The starting design was an antibody Fv set against the loops and a helical stretch of its target, an Activator of Hsp90 ATPase homologue 1/2-like C-terminal domain-containing protein.

Target: MNPTDTTAQSQTESISFEFDLKHSPEKVWRALTEPALLAEWLLPTIGLQLEPGAAFTLKTQPYPGWDGTVNCRFVEIEAHRKLSYTWSVPFLETVVTFTLTPTASGTRLSLVQSGFKPDQKQNFGGARYGWKMMGGKLVDLLERIS

Starting Fv: VH: QVQLQESGPGLVKPSETLSLTCTVSGFSISNAFWHWVRQAPGKGLEWLGVIAYKGNSDYNTPFTSRLTISVDTSKNQFSLKLSSVTAADTAVYYCARNFFGFYDHWGQGTLVTVSS VL: EIVLTQSPDFQSVTPKEKVTITCRASQSVDWQLHWYQQKPDQSPKLLIKHIDELESGIPSRFSGSGSGTDFTLTINSLEAEDAATYYCQQSDVDTVTFGQGTKLEIK

Folding the sequences together gives this model.
């Protein structure tokens, strides 16, 4: 299955997924960093500049009481190897980390979202489901682009 | 464990204001979205509104001129006021917690009858 | 506003039968389609979230499916305790709407 849910079963603090991708790290990096590509598999972006410490936003479907704005700030950028940024929504502040490892057939991509608190089990479950869905879109997108 | 309990008068005269309070225990009211939903006898569920996050209060369109939802964080409570009520406002009123667009916890509901 | 229309309004059912309840939306709905069970004189209880995700503690005989405008709640091998009214619900920009409900009774 791609992605594979690798989240540890005995906790609700961290979500993890692994992808076995038949695409170069450079191509995968484009899908993680280019606004047009992010809008296809993840979410539309506003103000994304790929610089350490830079802030940007993602826009998801709003709900009554929330305009759908995800506040993000880059924590670490190592081109073609690691991308990490904060992910803040109402009542929840977490960090998302992508790690790219070259393989003989392409790229192993690791996705981790961490920082869920014990009373945020619904946030944890919803995010875990959301990443499964969006991860599938990422796989499909990579098949479509050069 | 999270529990929600509605309280307030069960009988309200026409043209007056319906006022209800939801008391939340086992969870901080400051850490989620809180909604009011009602159900007229024998009818379906009707969304009324939600407490705003950072100033974004949303009320269902038919109620925007009559509805106020407010919060008292010191008591871990939120409240509903519906002005100028008529017999059409007779319903069971529920408070509920909403995450990601769905309601995972509901109060027991309280029947409010609008009658002279 | 998105209108949710459930079918049937009422169904008399026999235990151990497979029961299917449908919810049709007036416009395409993303993943914001959820299902609730309400027994007489009780508050609603969440069954299925995001079309097909079973809520913790809900029996596996309940399942959800669908996309776009057409959604289905399935009860595989009905139990007597499943006699209740079932509602679909969506969240959209600034609104929440519910279907009119489907009442299941035991024959």
């Amino acid at each position: 299955m791609n992605p594979t849910d690798t989240t540890a079963q005995s906790q609700t603090e961290s979500i993890s997924f692994e992808f076995d991708l038949k695409h170069s790290p450079e191509k995968v990096w484009r899908a993680l960093t280019e606004p047009a590509l992010l809008a296809e598999w993840l979410l539309p972006t506003i103000g994304l500049q790929l610089e350490p410490g830079a802030a940007f936003t993602l826009k998801t479907q709003p709900y009554p009481g929330w305009d759908g704005t995800v506040n993000c700030r880059f924590v670490e950028i190592e081109a073609h190897r690691k991308l990490s940024y904060t992910w803040s929504v109402p009542f929840l502040e977490t960090v998302v980390t992508f790690t790219l490892t070259p393989t003989a057939s392409g790229t192993r991509l690791s996705l981790v979202q961490s920082g869920f608190k014990p009373d945020q089990k619904q946030n944890f479950g919803g995010a875990r489901y959301g990443w499964k869905m969006m991860g599938g879109k990422l796989v499909d997108l990579l098949e479509r682009i050069s | 464990q999270v529990q929600l309990q509605e309280s307030g008068p069960g009988l309200v005269k026409p043209s007056e204001t319906l006022s209800l309070t939801c008391t939340v225990s086992g969870f901080s009211i400051s850490n989620a979205f809180w909604h009011w939903v009602r159900q007229a006898p024998g009818k379906g569920l009707e969304w009324l509104g939600v407490i705003a996050y950072k100033g974004n209060s949303d009320y269902n369109t038919p109620f925007t001129s009559r509805l106020t939802i407010s919060v008292d964080t010191s008591k871990n409570q939120f409240s509903l006021k519906l002005s100028s009520v008529t017999a059409a406002d007779t319903a069971v009123y529920y408070c509920a917690r909403n995450f990601f667009g769905f309601y995972d916890h509901w109060g027991q509901g309280t029947l409010v009858t609008v009658s002279s | 506003e998105i209108v949710l229309t459930q079918s049937p309004d009422f169904q008399s059912v026999t235990p151990k039968e497979k029961v299917t309840i449908t919810c049709r939306a007036s416009q395409s709905v993303d993943w914001q389609l959820h299902w609730y069970q309400q027994k007489p004189d009780q508050s609603p209880k969440l069954l299925i979230k995001h079309i097909d995700e079973l809520e913790s503690g809900i029996p596996s005989r309940f399942s959800g499916s669908g996309s776009g405008t057409d959604f289905t709640l399935t009860i595989n091998s009905l139990e007597a305790e499943d006699a209740a009214t079932y509602y679909c619900q969506q969240s959209d920009v600034d609104t929440v709407t519910f279907g009119q409900g489907t009442k299941l009774e035991i024959k």

The structures, and each change's effect on binding, were computed rather than measured. Antibody residues are marked HC (heavy chain) or LC (light chain) and numbered sequentially along each chain, while unmarked residues belong to the target.

Both chains gathered around the target loop containing Pro62, Tyr63, Pro64 and Gly65, and HC Phe33 and HC Tyr53 covered Pro90 and Phe91. On the helix, Gln122 hydrogen-bonded with HC Asp104, LC Lys49 and LC Glu55, while Tyr129 met CDR-L2.

The first variant was HC Asp58Tyr + LC Val93Leu. The aspartate had hydrogen-bonded to the Gly65 backbone, and the valine had rested on Pro62. Predicted binding improved, making this the running best. The tyrosine lay against Gly65, and the leucine reached Asp67 as well as Pro62. Broader coverage of the loop may have helped, though neither replacement was tested alone.

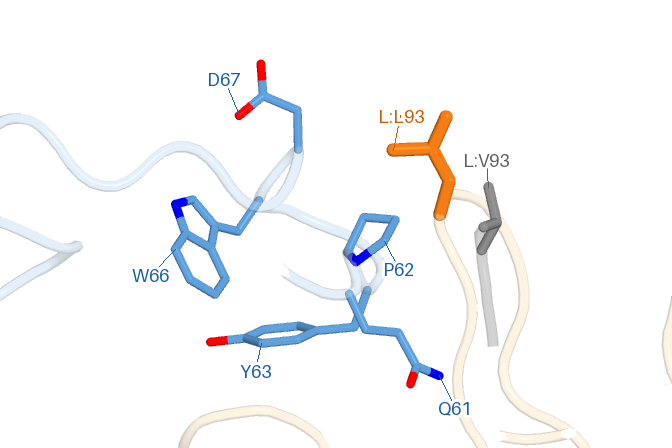
LC Val93Leu, with the old side chain gray, the new one orange, and target residues including Pro62 and Asp67 blue. The close-ups each come from a single predicted structure, whose polar contacts are dashed; the text goes by what most predictions agree on, which may be fewer bonds.

HC Ser30Arg changed a CDR-H1 residue that only grazed Phe91. Predicted binding was essentially unchanged, and the serine stayed. Arginine also just skimmed Phe91, suggesting that its length and charge found no partner at this edge.

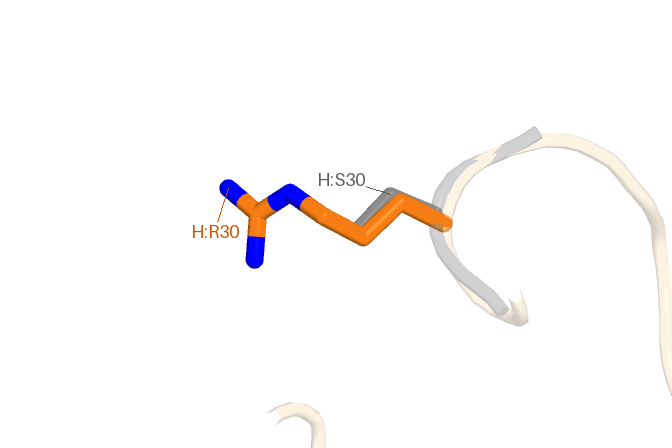
HC Ser30Arg, with no target residue near enough to draw.

HC Phe99Thr replaced a CDR-H3 ring that leaned on Gln122. By the model, this variant was more likely to bind, and it became the running best. Threonine hardly reached Gln122, so new contacts did not explain the gain. A smaller, more polar residue may have suited the glutamine's hydrogen-bonded surroundings.

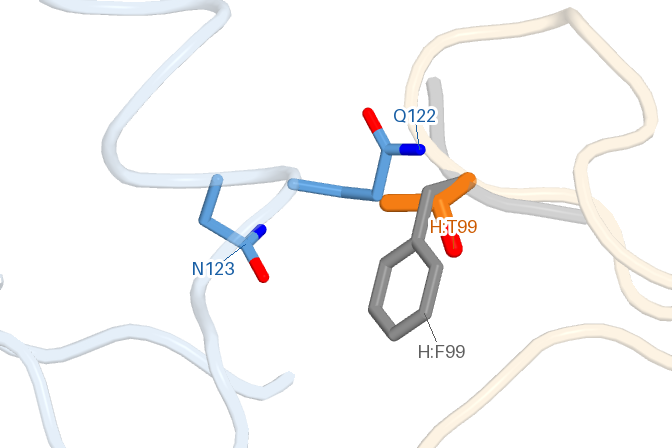
HC Phe99Thr beside target Gln122 and Asn123.

LC Lys49Leu + LC Leu93Tyr altered the framework lysine bonded to Gln122 and the CDR-L3 leucine lying on Pro62 and Asp67. Predicted binding fell sharply, and the pair was dropped. The tyrosine kept both contacts, but LC Leu49 had no stable partner. LC Asp30 and LC Trp31 lost backbone hydrogen bonds with Gln61, although LC His50 gained contact with Tyr129. Leucine's inability to replace the lysine's hydrogen bond plausibly contributed.

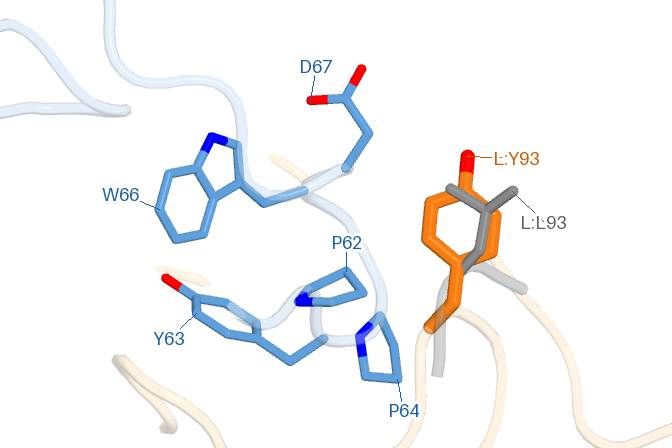
LC Leu93Tyr near target Pro62, Trp66 and Asp67.

HC Phe100Leu changed a CDR-H3 ring then touching Gln122 and Asn123. The model rated it much more likely to bind, and it was carried forward. Leucine held both contacts while the interface shifted around it. HC Asn31 gained a hydrogen bond to Asp119, as did LC Asp30 to Gln61. HC His35 took over Pro64 from HC Trp47 and HC Val50, and HC Tyr58 eased off Gly65. The smaller hydrophobic side chain may have let the Fv settle more favorably.

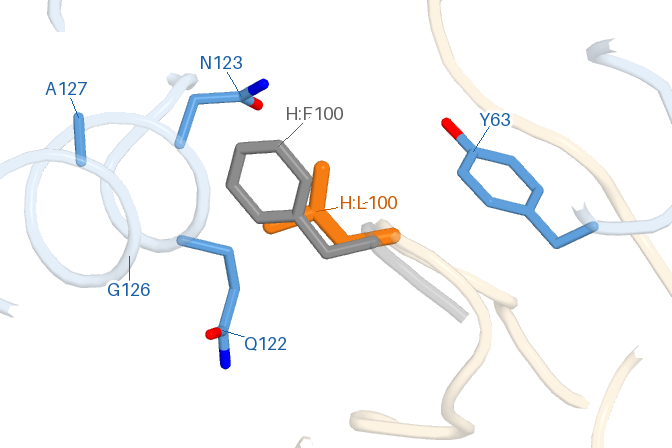
HC Phe100Leu among target Tyr63, Gln122, Asn123 and Gly126.

In LC Leu93Tyr + LC Asp94Leu, the outgoing leucine had contacted Pro62 and Asp67, while the aspartate had brushed Pro64. Predicted binding was reduced, so neither was kept. Tyrosine added Trp66 to the existing contacts, LC Leu94 stayed peripheral, and HC Asn31 lost its bond to Asp119. The added contact apparently did not offset the lost bond, the extra bulk or the removed charge.

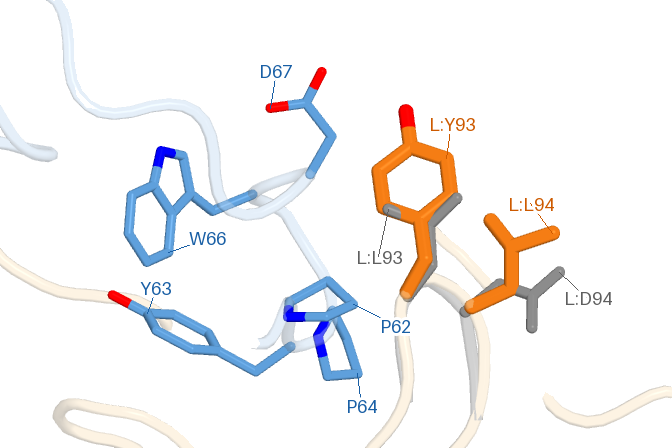
LC Leu93Tyr + LC Asp94Leu beside target Pro62, Pro64, Trp66 and Asp67.

LC Lys49His + LC Thr95Tyr replaced the lysine bonded to Gln122 and a threonine at the fringe of Pro64. This variant was far less likely to bind, by the model, and was set aside. Histidine made no lasting contact, and tyrosine remained marginal. HC Leu100 lost Gln122 and LC Trp31 lost Thr60, while the heavy chain's earlier contacts with Pro64 and Gly65 returned. Histidine was probably too short to stand in for lysine, though its effect was not isolated.

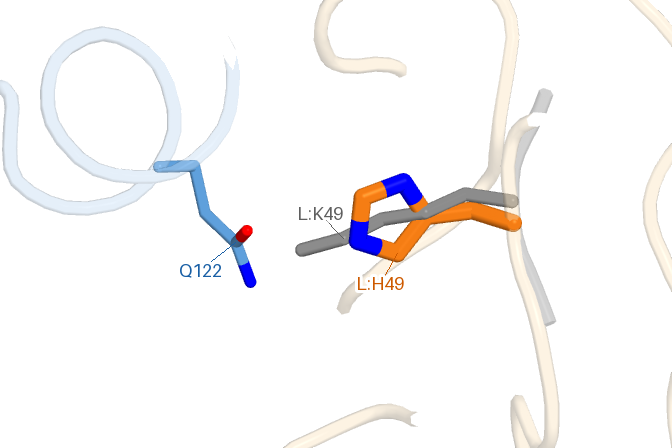
LC Lys49His with target Gln122.

LC Asp92Ser + LC Asp94Leu removed two CDR-L3 charges, the first lightly touching Pro62, Tyr63 and Pro64, the second only Pro64. A large drop in predicted binding left the running best in place. Serine hydrogen-bonded to Gln61 and leucine met Tyr63, but HC Leu100 came away from Gln122 and Asn123, and HC Asn31 lost its bond to Asp119. Gains on the loop seem to have cost the heavy chain its fit.

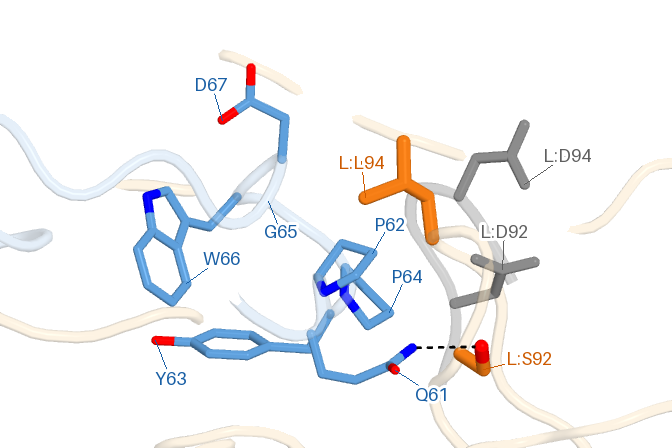
LC Asp92Ser + LC Asp94Leu along the target loop from Gln61 to Asp67.

HC His35Leu exchanged the CDR-H1 residue resting on Pro64. It reduced predicted binding and was discarded. Leucine had no consistent contact, HC Trp47 and HC Val50 returned to Pro64, and HC Leu100 lost Gln122. Histidine's flat, polar ring may have supported the arrangement better than a branched aliphatic group.

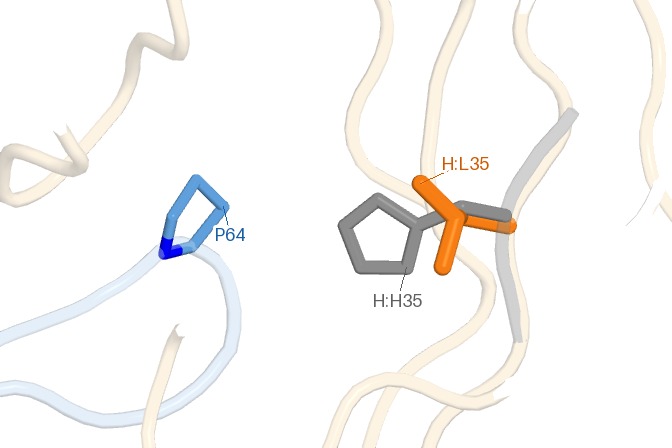
HC His35Leu with target Pro64.

HC Thr99Asn + LC Asp94Ile replaced a threonine that now sat against Gln122 and the aspartate skimming Pro64. The model judged the pair less likely to bind, and it was not retained. Asparagine made a backbone hydrogen bond with Tyr63 and touched Phe91, while isoleucine scarcely met Pro64. HC Asn31 lost Asp119 and HC His35 lost Pro64, which may have outweighed those gains.

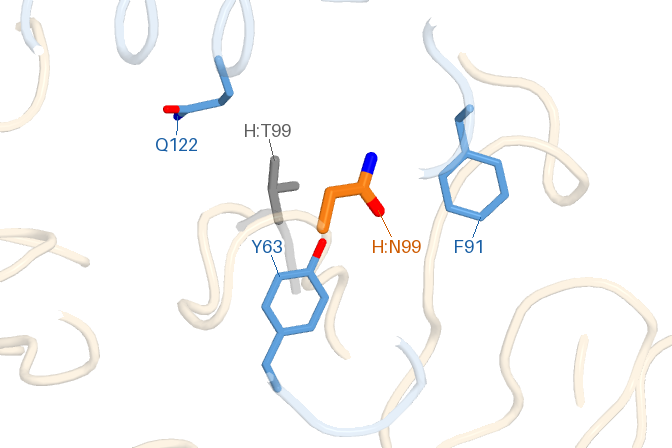
HC Thr99Asn among target Tyr63, Phe91 and Gln122.

HC Tyr53Ala removed a CDR-H2 ring lying on Phe91. Predicted binding stayed about level, and the running best kept its tyrosine. Alanine fell short of the target, and LC Trp31 lost Thr60. The ring seemed dispensable, perhaps because HC Phe33 also covered Phe91.

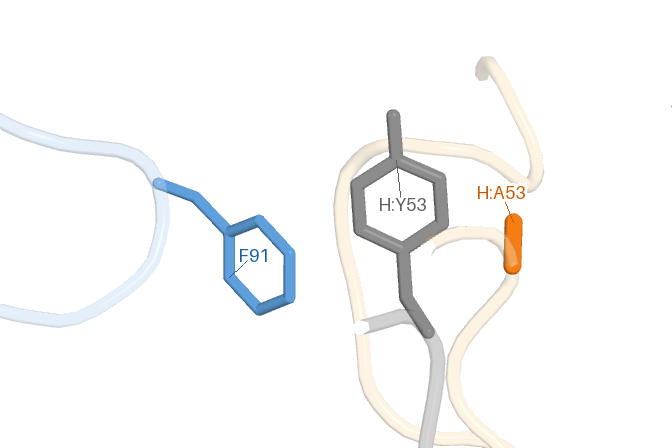
HC Tyr53Ala with target Phe91.

HC Ala32Val enlarged a CDR-H1 residue in faint contact with Phe91. Predicted binding declined, so alanine remained. Valine engaged Phe91 no better, while HC His35 lost Pro64 and HC Leu100 lost Gln122. Its branching may have nudged neighboring loops out of position.

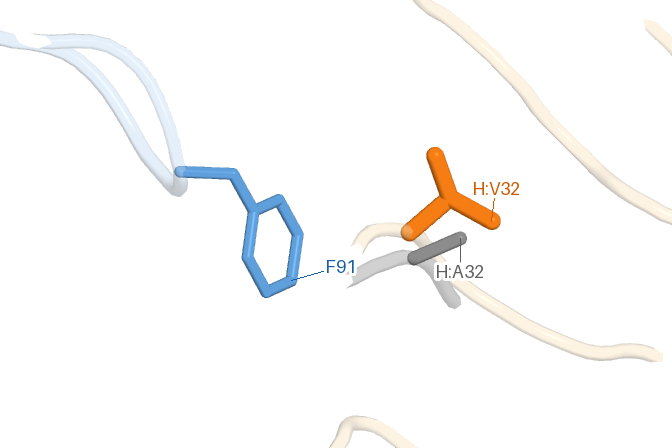
HC Ala32Val near target Phe91.

HC Tyr58His + LC Leu93Ile changed a tyrosine now only brushing Gly65 and the leucine on Pro62 and Asp67. By the model, binding was about as likely as before, and the running best stood. Isoleucine preserved both contacts, histidine made no stable one, and HC Trp47 and HC Val50 regained Pro64. Similar aliphatic bulk was apparently enough at LC position 93.

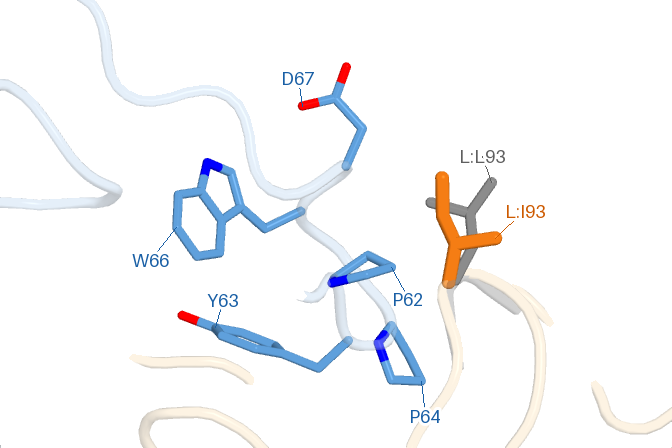
LC Leu93Ile beside target Pro62, Tyr63 and Asp67.

LC Leu93Gly stripped away the side chain spanning Pro62 and Asp67. Predicted binding was reduced, and leucine was retained. Glycine merely skirted the loop, and HC Asn31 lost its bond to Asp119. Lost packing and a more flexible backbone were both plausible causes.

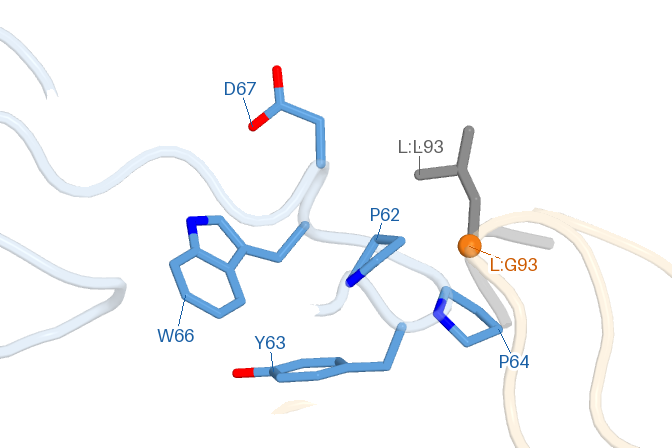
LC Leu93Gly beside target Pro62, Pro64 and Asp67.

HC Thr99Arg + HC Asp104Gly replaced two CDR-H3 residues lying against Gln122, the aspartate also hydrogen-bonding to it. The variant was much less likely to bind, by the model, and was rejected. Arginine formed hydrogen bonds with Tyr63, Asp119 and Asn123, but glycine offered Gln122 nothing. HC Phe27 and HC Asn31 both lost Asp119, and HC His35 lost Pro64. The missing carboxylate, the bulky arginine or both could have been responsible.

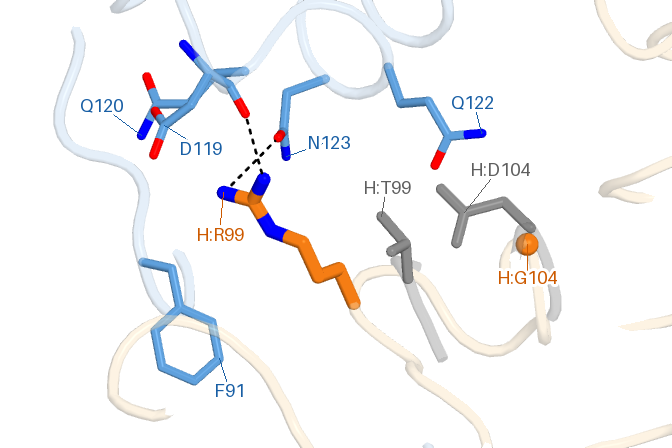
HC Thr99Arg + HC Asp104Gly near target Asp119, Gln122 and Asn123.

The overall best carried HC Asp58Tyr + HC Phe99Thr + HC Phe100Leu + LC Val93Leu. Its predicted binding was greatly improved over the start, and its interface was modelled with confidence.

Final Fv: VH: QVQLQESGPGLVKPSETLSLTCTVSGFSISNAFWHWVRQAPGKGLEWLGVIAYKGNSYYNTPFTSRLTISVDTSKNQFSLKLSSVTAADTAVYYCARNTLGFYDHWGQGTLVTVSS VL: EIVLTQSPDFQSVTPKEKVTITCRASQSVDWQLHWYQQKPDQSPKLLIKHIDELESGIPSRFSGSGSGTDFTLTINSLEAEDAATYYCQQSDLDTVTFGQGTKLEIK

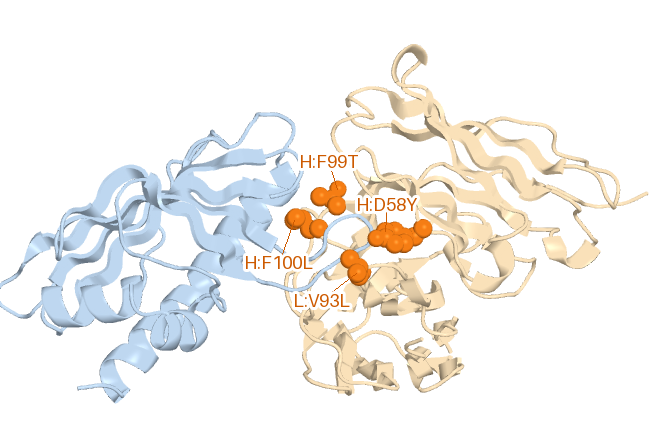
The final complex, with the target pale blue, the binder pale orange and the replaced side chains as orange spheres.

The predictions favor a binder that surrounds Gln122 with polar partners, namely LC Lys49, LC Glu55 and HC Asp104. Nearby, they prefer threonine at HC 99 and leucine at HC 100 to phenylalanine. On the target's proline-containing loop, they favor leucine or isoleucine at LC 93 for Pro62 and Asp67, and histidine at HC 35 for Pro64. HC Phe33 on Pro90 and Phe91, HC Asn31 at Asp119, CDR-L1 at Gln61 and CDR-L2 at Tyr129 completed the modelled interface, though none was varied. HC positions 30, 53 and 58 appeared more forgiving.

The predictions argue against enlarging HC Ala32 or removing the side chain at LC 93. They also disfavored every variant that replaced LC Lys49, HC Asp104, LC Asp92 or LC Asp94, although those replacements always came paired with another. New local contacts were generally a poor trade when the established ones around Asp119 and Gln122 gave way.